Target, a nuclear transport factor 2 family protein from Pseudomonadota: MMSKWRWLLTTICAGCSGLLLAAEPDWQAQLRAQADRWDKAIVARQATEIEANMSEDFRQIDSAGGTRDGQAFLVAILDPKLQIDPYTVEDFDIRRYGDVALLSGRTQMTGHYDGAAFSSHYRYIDVYALQDGQWRVVSVQITPVRE

Starting design, a 67-residue minibinder: GIDAEEEIRKAVDTFDTYSGMFLITAGRAEFMARHFASRLAEKLREELSDEEAERHKQELLALLRAR

Computed backbone of the complex, before any changes:
């Protein structure tokens, strides 16, 4: 009777990759990729991914000095009359101060609202904070770039 | 029935949201203002005369241009 053979040792390949999480040598690349995913989720109107990137106390400051919390921001992005064309970021800059990171860049955005075309050229600042081991955007603001 | 004042307030709020959120350039802001005003008039014509709808259209357009 050969029942003793069921004790196969599960070899956990403790590949050092799991332990390298503490080294974080690529925190900048990681956060850049996270911000890029957020931009893409906004264009695709992926509500769960848009919301997951925002802190509970997220606030937008818009070009007219108005403010929106995360829920109002999400509702505006999810409006079915809004279509944002895919866009890229130029002059990307990222600076870290402890558990806070400042991401900025320049965007030439186009799209449509209710069939009416719009275009915009702005420089943004997105402030990220490390909360419970996760980077979350806590504040965003845009300023016009004049041609 | 349609409440033209409420529809104008809603259109202004929406315009402010997206113009502020996306920082729409002056030329595109004018285009969007005309578009919003035309859509208002279309909706109001469901219950109002063409002349009344046109008056409200011009009122909204003036409000959006002032922003």
């Amino acid at each position: 009777m050969m029942s003793k053979w069921r004790w196969l040792l599960t070899t956990i390949c403790a590949g050092c990759s799991g332990l390298l999480l503490a080294a974080e040598p690529d925190w900048q690349a990681q956060l850049r990729a996270q911000a890029d995913r957020w931009d893409k989720a906004i264009v695709a109107r992926q509500a769960t991914e848009i919301e997951a990137n925002m802190s509970e106390d997220f606030r937008q400051i818009d070009s007219a000095g108005g403010t929106r919390d995360g829920q109002a921001f999400l509702v505006a992005i999810l409006d079915p009359k809004l279509q944002i064309d895919p866009y890229t970021v130029e002059d990307f800059d990222i600076r870290r101060y402890g558990d806070v990171a400042l991401l900025s860049g320049r965007t030439q955005m186009t799209g449509h609202y209710d069939g009416a075309a719009f275009s915009s050229h702005y420089r943004y600042i997105d402030v990220y904070a490390l909360q419970d081991g996760q980077w979350r955007v806590v504040s965003v603001q845009i300023t016009p770039v004049r041609e | 029935g349609i409440d033209a004042e409420e529809e104008i307030r809603k259109a202004v709020d929406t315009f402010d949201t997206y113009s502020g959120m996306f920082l729409i350039t002056a030329g595109r802001a004018e285009f969007m203002a005309r578009h919003f005003a035309s859509r208002l008039a279309e909706k109001l014509r469901e219950e109002l005369s063409d002349e009344e709808a046109e008056r409200h259209k011009q009122e909204l357009l003036a409000l959006l241009r002032a922003r």

The site combines the target's helical residues F73, A76 and I77 with strand residues that include R68, L82, I84, M109, Y113, A116 to Y122, I142 and P144. Loops contribute S63, D79, K81 and D114. The binder meets this surface with its first helix, its second helix and the loop between them, which holds L23 and I24. All structures and effects on binding reported here come from computation rather than experiment.

Trial 1 introduces L23→K, R28→M and F36→L into the starting design, and predicted affinity is lower. In the loop, K23 keeps the leucine's contacts with target S63, S120 and P144. On the second helix, M28 reaches target F118, but L36 loses the phenylalanine's packing on target Y113. Binder M21 also leaves target F73 and I77. The lost nonpolar packing may outweigh the gain, although no single substitution can be blamed.

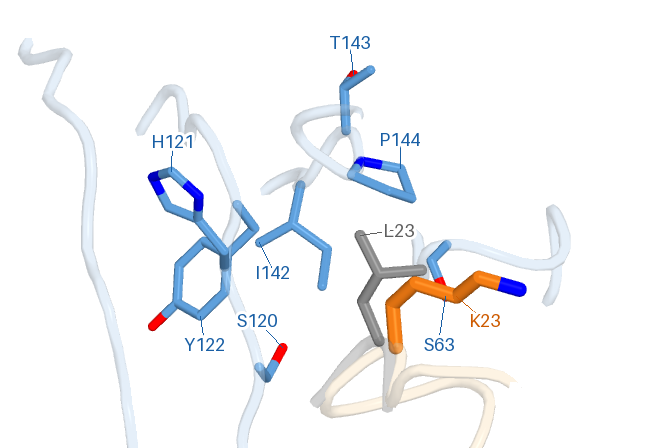
L23→K near target S63, S120 and P144, with the old side chain in gray, the new one in orange and target residues in blue. Each close-up shows one of several predicted models, with close polar atoms joined by dashes; the text goes by what most predictions agree on, which may be fewer bonds.

Trial 2 pairs T14→D with S19→Y on the first helix and leaves predicted affinity about the same. D14 trades packing on target Y113 for a salt bridge with K81, at the price of lying near the like-charged D79. Y19 packs against target A64, while binder L23 loses S63 and P144. These changes plausibly cancel, and the starting design remains the current lead.

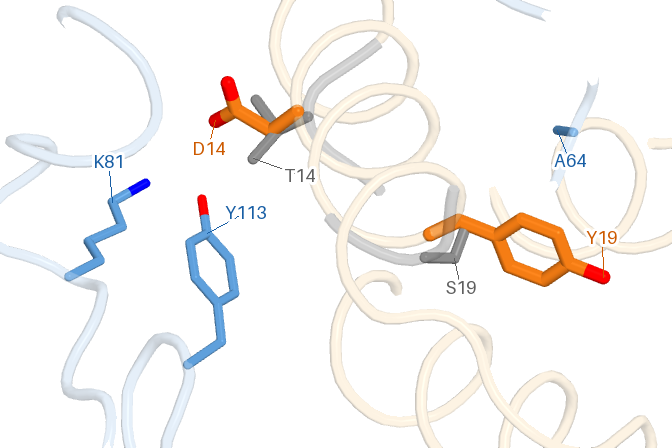
T14→D and S19→Y with target A64, K81 and Y113.

In trial 3, G20→W and R39→E make predicted affinity much lower, and no reliable binding pose emerges. In the current lead, the backbone of G20 hydrogen-bonds to target S63, a close approach that probably leaves no room for tryptophan. R39 forms a salt bridge with target D114, which glutamate would be expected to repel. Either change could be responsible.

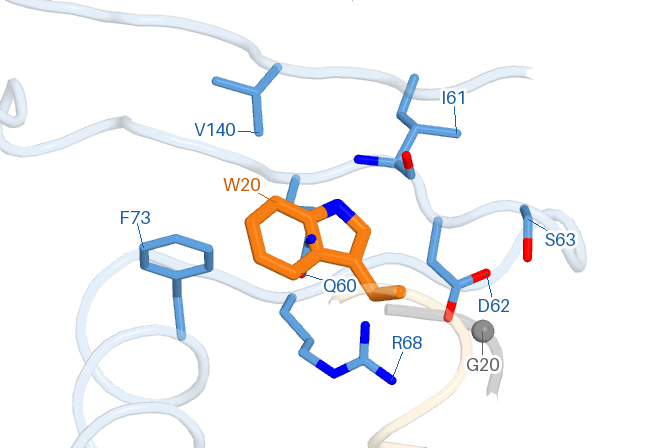
G20→W, laid onto the earlier design's pose, among target Q60, D62, S63 and R68.

Trial 4 makes the single substitution R28→N on the second helix. Predicted affinity is much higher, and the variant becomes the current lead. The arginine only grazes target A117 and S119, and the asparagine has no stable contact, so the benefit appears indirect. Binder L23 now packs on target Y122 and I142, and S19 gains a backbone hydrogen bond to target S63, although F22 loses target F118. Removing the long, charged side chain may let the neighboring loop settle more closely.

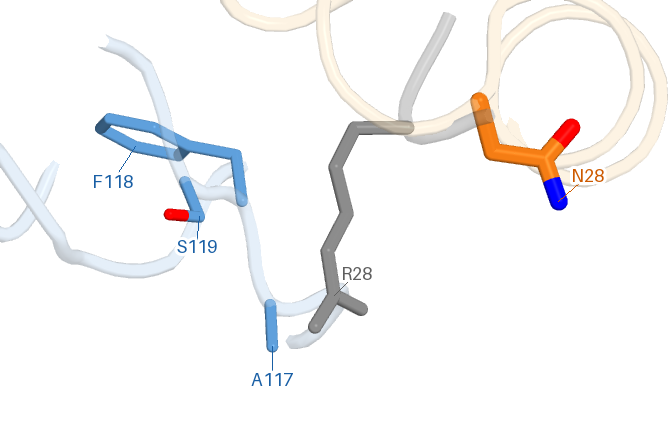
R28→N beside target A117, F118 and S119.

Trial 5 combines Y18→F and M32→F, with essentially no change in predicted affinity. Without the hydroxyl, binder position 18 loses its hydrogen bonds to target D79 and the A76 backbone. Its ring leaves A76 and L82, keeps Y113 and gains F118. F32 also reaches target F118 while retaining A116. The added aromatic packing may offset the lost polar contacts, and neither substitution is kept.

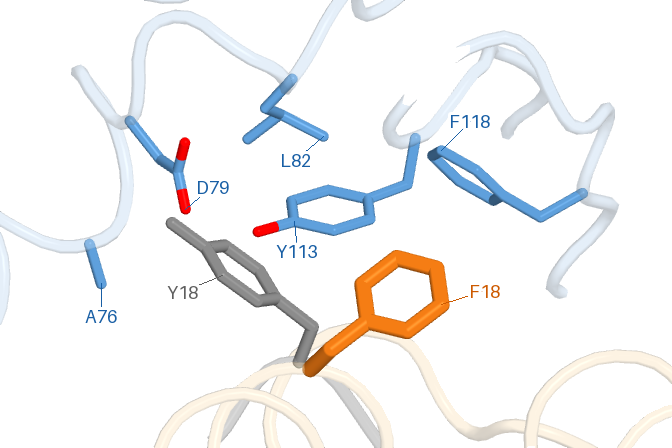
Y18→F with target A76, D79, L82, Y113 and F118.

Trial 6 tests N28→Q alone, and predicted affinity is much lower. The longer amide packs on target F118 and hydrogen-bonds to the S119 backbone, where asparagine had no lasting contact. Elsewhere, binder S19 loses its bond to target S63, L23 loses I142 and I24 loses Y113. The new contacts may come at the expense of the loop's fit, but they do not readily explain so large a drop.

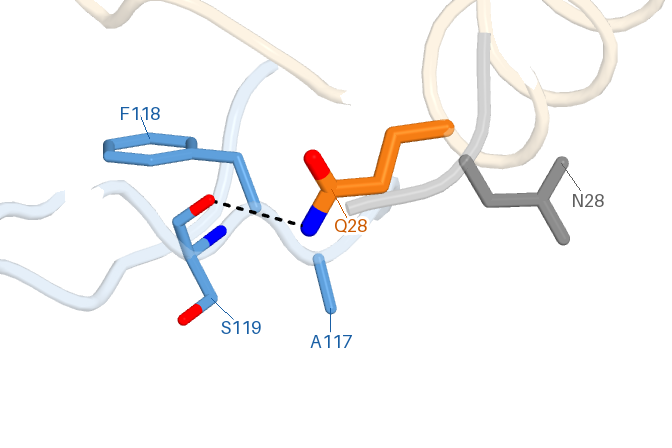
N28→Q beside target A117, F118 and S119.

With L23→Y, F36→T and R39→N in trial 7, predicted affinity is again much lower. Y23 retains target S63 and P144 but not the leucine's packing on Y122 and I142. T36 makes no steady contact in place of the ring against target Y113, and N39 hydrogen-bonds to target D114 without the salt bridge. Three parts of the interface are thinned at once, so their contributions cannot be separated.

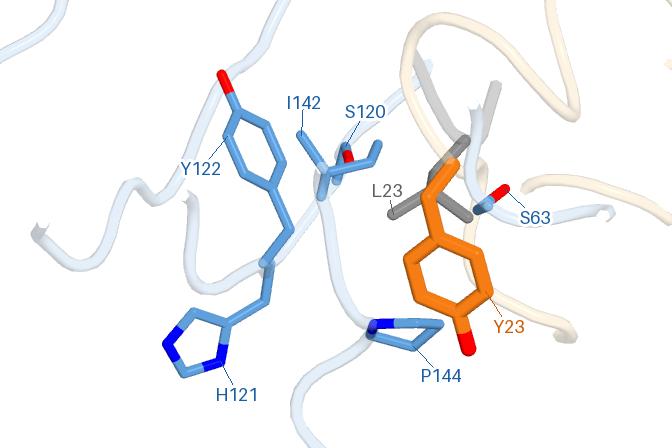
L23→Y with target S63, S120, Y122, I142 and P144.

Trial 8 brings together Y18→N, M21→W and L23→S. Predicted affinity is far lower, and the complex cannot be modelled with confidence. In the current lead, Y18 lies against target A76, L82 and Y113, M21 against R68, F73, A76 and I77, and L23 against Y122, I142 and P144. Small polar residues at 18 and 23 would remove much of this packing, and a rigid tryptophan may not fit where the flexible methionine does.

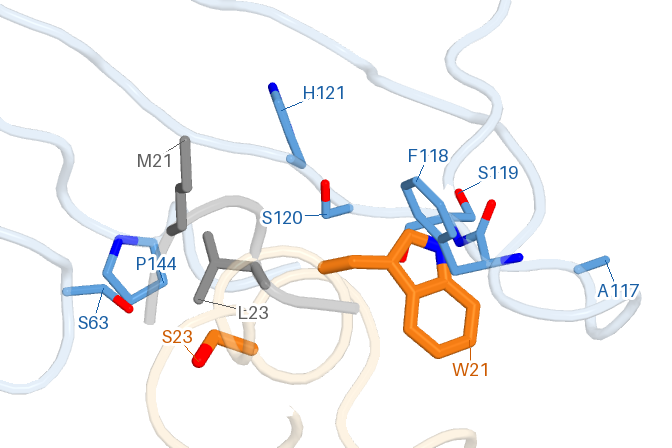
M21→W and L23→S, laid onto the earlier design's pose, with target S63, F118, S120 and P144.

Trial 9 isolates M32→F, which leaves predicted affinity roughly unchanged. The ring keeps target A116 and adds F118, while binder Y18 and F22 both lose target L82. Position 32 thus seems to accept a larger nonpolar side chain without net benefit. Comparison with trial 5 suggests that Y18→F is also close to neutral in that setting.

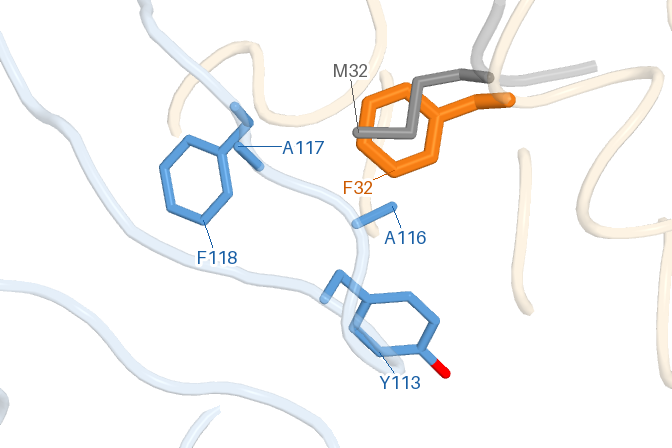
M32→F with target Y113, A116 and F118.

Trial 10 couples Y18→F with S19→K, giving lower predicted affinity. F18 again exchanges the tyrosine's hydrogen bonds for a position against target Y113 and F118. K19 only brushes target S63, losing the backbone hydrogen bond made by serine, and binder L23 loses target I142. Because Y18→F is tolerated in trial 5, the lysine is the likelier cause, though it is not tested alone.

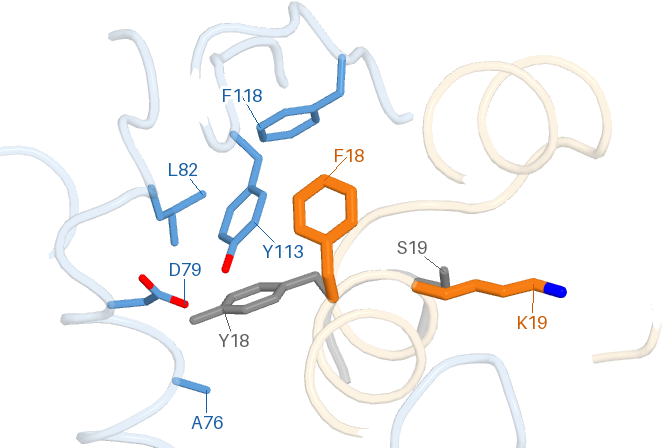
Y18→F and S19→K, with target A76, D79, L82, Y113 and F118 drawn.

Predicted affinity in trial 11, which carries Y18→H, M21→S and I24→V, is much lower. H18 preserves a hydrogen bond to target D79 and packing on A76 and Y113. However, S21 loses the methionine's packing on target F73, A76 and I77, and V24 no longer holds against Y113 or F118. The binder shifts on the target, consistent with the loss of a nonpolar anchor.

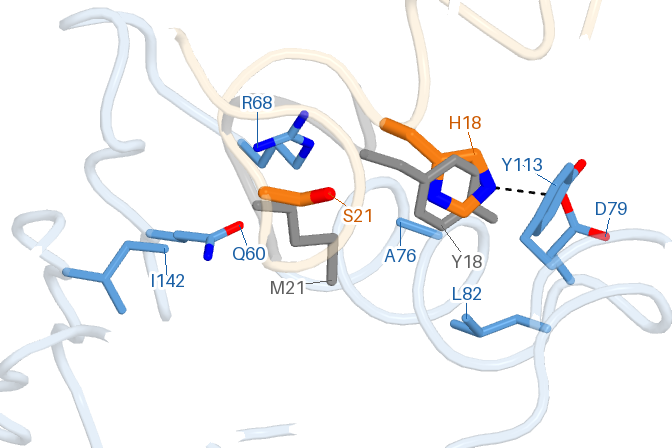
Y18→H and M21→S with target R68, A76, D79, L82 and Y113.

Trial 12 changes only the loop, with I24→S, and predicted affinity is lower. Isoleucine packs on target Y113 and F118, whereas serine lies against S120 and hydrogen-bonds to the H121 backbone. Binder S19 also loses its bond to target S63. In this background, the new polar contact apparently does not repay the loss of aromatic neighbors. The current lead is still the trial 4 design.

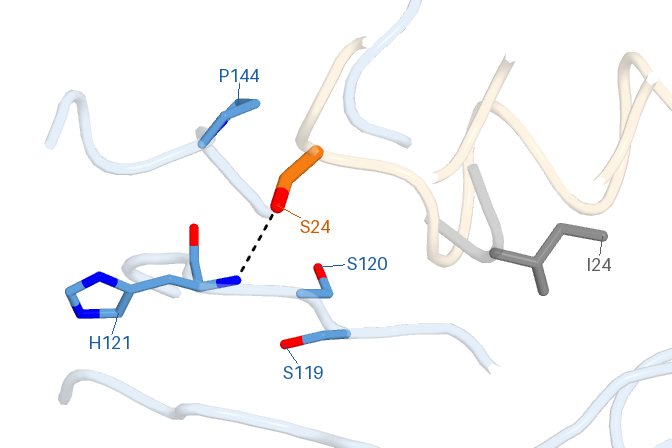
I24→S with target S119, S120, H121 and P144, the old binder laid onto the new pose.

Trial 13 combines K10→S, Y18→F and N28→Q. Predicted affinity is higher, and all three substitutions pass into the current lead. Binder position 10, on the first helix, has no stable target contact before or after. F18 packs on target Y113 and F118, F22 regains F118, and Q28 hydrogen-bonds to both the backbone and side chain of target S119. Binder I24 gives up Y113 and F118. Since N28→Q alone is unfavorable in trial 6, the result seems to depend on the combination, and the contacts do not show which partner matters.

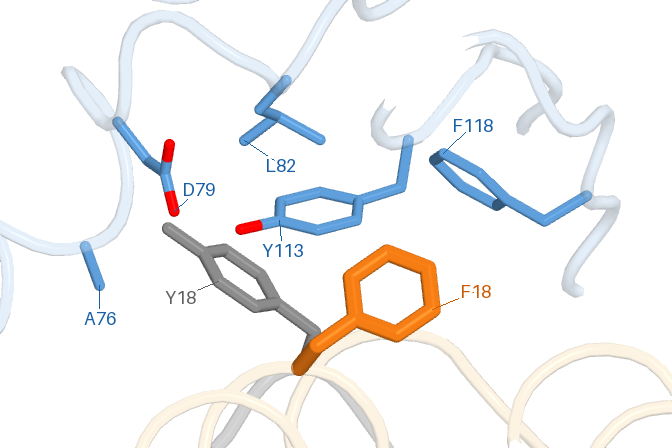
Y18→F among target A76, D79, L82, Y113 and F118.

In trial 14, D16→E and H35→N yield much lower predicted affinity. Either acid at binder position 16, on the first helix, makes only marginal contact with target R68. The visible change is on the second helix, where H35 hydrogen-bonds to the backbone of target Y113 and D114 and packs on D114 and A116. N35 retains only A116. The shorter side chain probably cannot reach those backbone groups, making it the more plausible source of the loss.

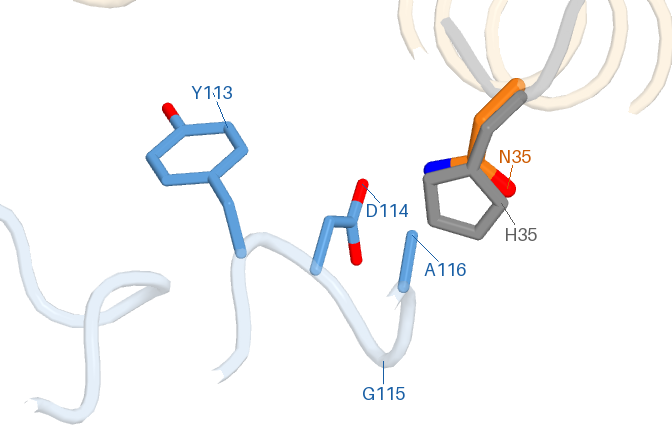
H35→N with target Y113, D114, G115 and A116.

Trial 15 applies I24→S together with K43→R. Predicted affinity is higher, and this variant becomes the current lead. Unlike in trial 12, I24 starts with just a glancing contact to target S119, so little packing is sacrificed when serine hydrogen-bonds to the H121 backbone and rests on P144. R43, on the second helix, lies near the like-charged target K81, which offers no obvious advantage over the lysine's lack of contact. The serine is the more natural explanation, but the pair is not separated in this background.

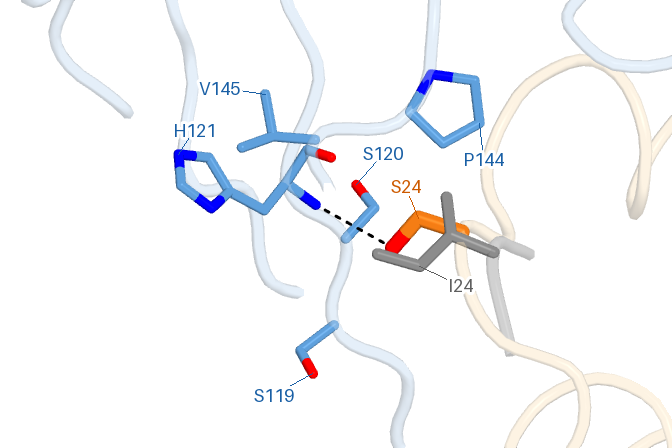
I24→S with target S119, S120, H121 and P144.

Trial 16 makes M32→V alone, and predicted affinity is lower. Valine fails to maintain the methionine's packing on target A116, and nearby binder H35 loses its hydrogen bond to the target Y113 backbone. Given that phenylalanine is tolerated in trial 9, the position appears to need a side chain long enough to reach the target.

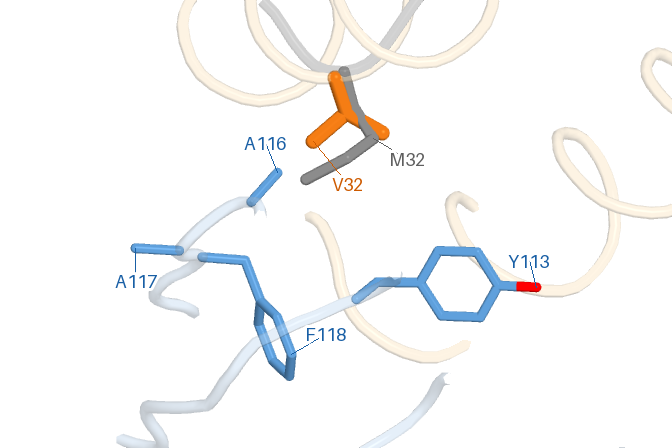
M32→V with target Y113, A116 and F118.

For F22→R and Q28→Y in trial 17, predicted affinity is far lower and the pose is unresolved. In the current lead, F22 sits among target L82, I84, M109 and F118, and its backbone hydrogen-bonds to S120. Arginine would bring a charge into this nonpolar pocket, a likely penalty. Tyrosine also adds bulk where Q28 packs on target F118, and may contribute.

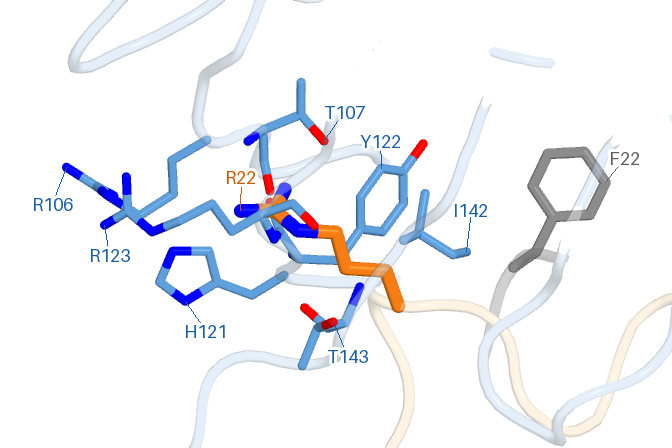
F22→R, laid onto the earlier design's pose, with target H121, Y122, R123 and I142.

Trial 18 introduces M21→V and R43→K, and predicted affinity is much lower. Methionine spans target Q60, R68, F73, A76 and I77, whereas valine only skims Q60, D62, R68 and I142. K43 has no persistent contact and removes the like-charge approach to target K81. The loss therefore points toward position 21, where, as with serine in trial 11, a short side chain misses the target helix.

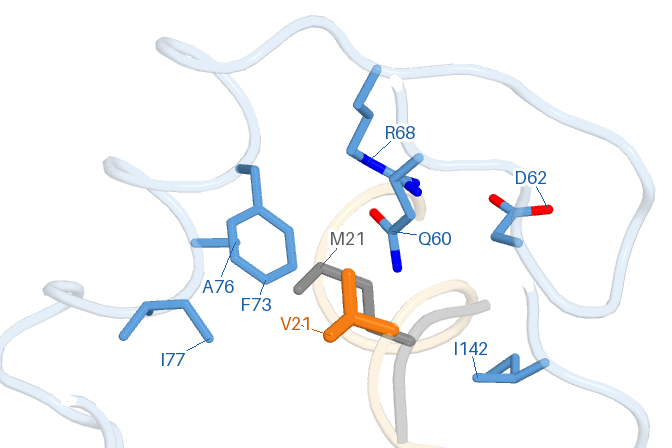
M21→V with target Q60, R68, F73, A76 and I77.

In trial 19, F22→L and F36→N give much lower predicted affinity, with no dependable pose. Leucine stays nonpolar but would fill less of the pocket formed by target L82, I84, M109 and F118. Asparagine removes the ring that packs on target Y113. Both aromatic contacts may matter, and the paired change cannot rank them.

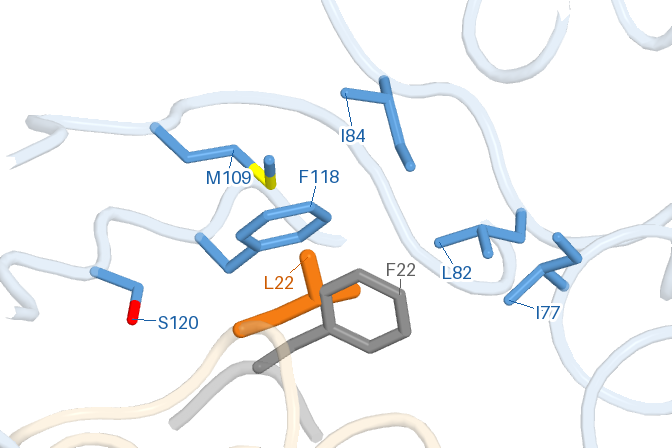
F22→L among target L82, I84, M109 and F118.

The best design overall is that of trial 15. It differs from the start by K10→S, Y18→F, I24→S, R28→Q and K43→R, and it has much higher predicted affinity and a confidently modelled interface.

Final design: GIDAEEEIRSAVDTFDTFSGMFLSTAGQAEFMARHFASRLAERLREELSDEEAERHKQELLALLRAR

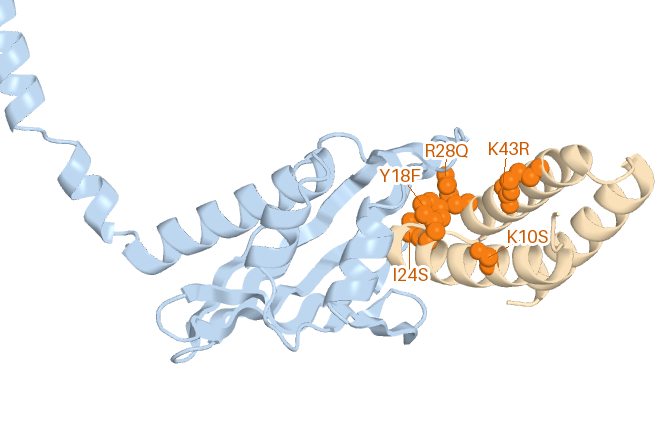
The whole final complex, with the target in pale blue, the binder in pale orange and the side chains that differ from the start as orange spheres.

For this target, the predictions favor a nonpolar center on the binder's first helix: an aromatic residue at 18 against target Y113, a long, flexible methionine at 21 against F73, A76 and I77, and phenylalanine at 22 among L82, I84, M109 and F118. Glycine at 20 lets the backbone hydrogen-bond to target S63. On the second helix, they favor methionine or phenylalanine at 32 against target A116, histidine at 35 for the Y113 and D114 backbone, phenylalanine at 36 against Y113, and arginine at 39 for the D114 salt bridge. Several of these preferences rest on combined substitutions and are correspondingly tentative.

Positions 24 and 28 depend on their surroundings. Serine at 24, bonded to the target H121 backbone, and glutamine at 28, beside F118 and S119, both belong to the best design, yet each lowers predicted affinity when introduced alone into the trial 4 design. The predictions disfavor variants with bulk at 20, short side chains at 21, 32 or 35, replacements for L23 or for the rings at 22 and 36, or an acid facing target D114.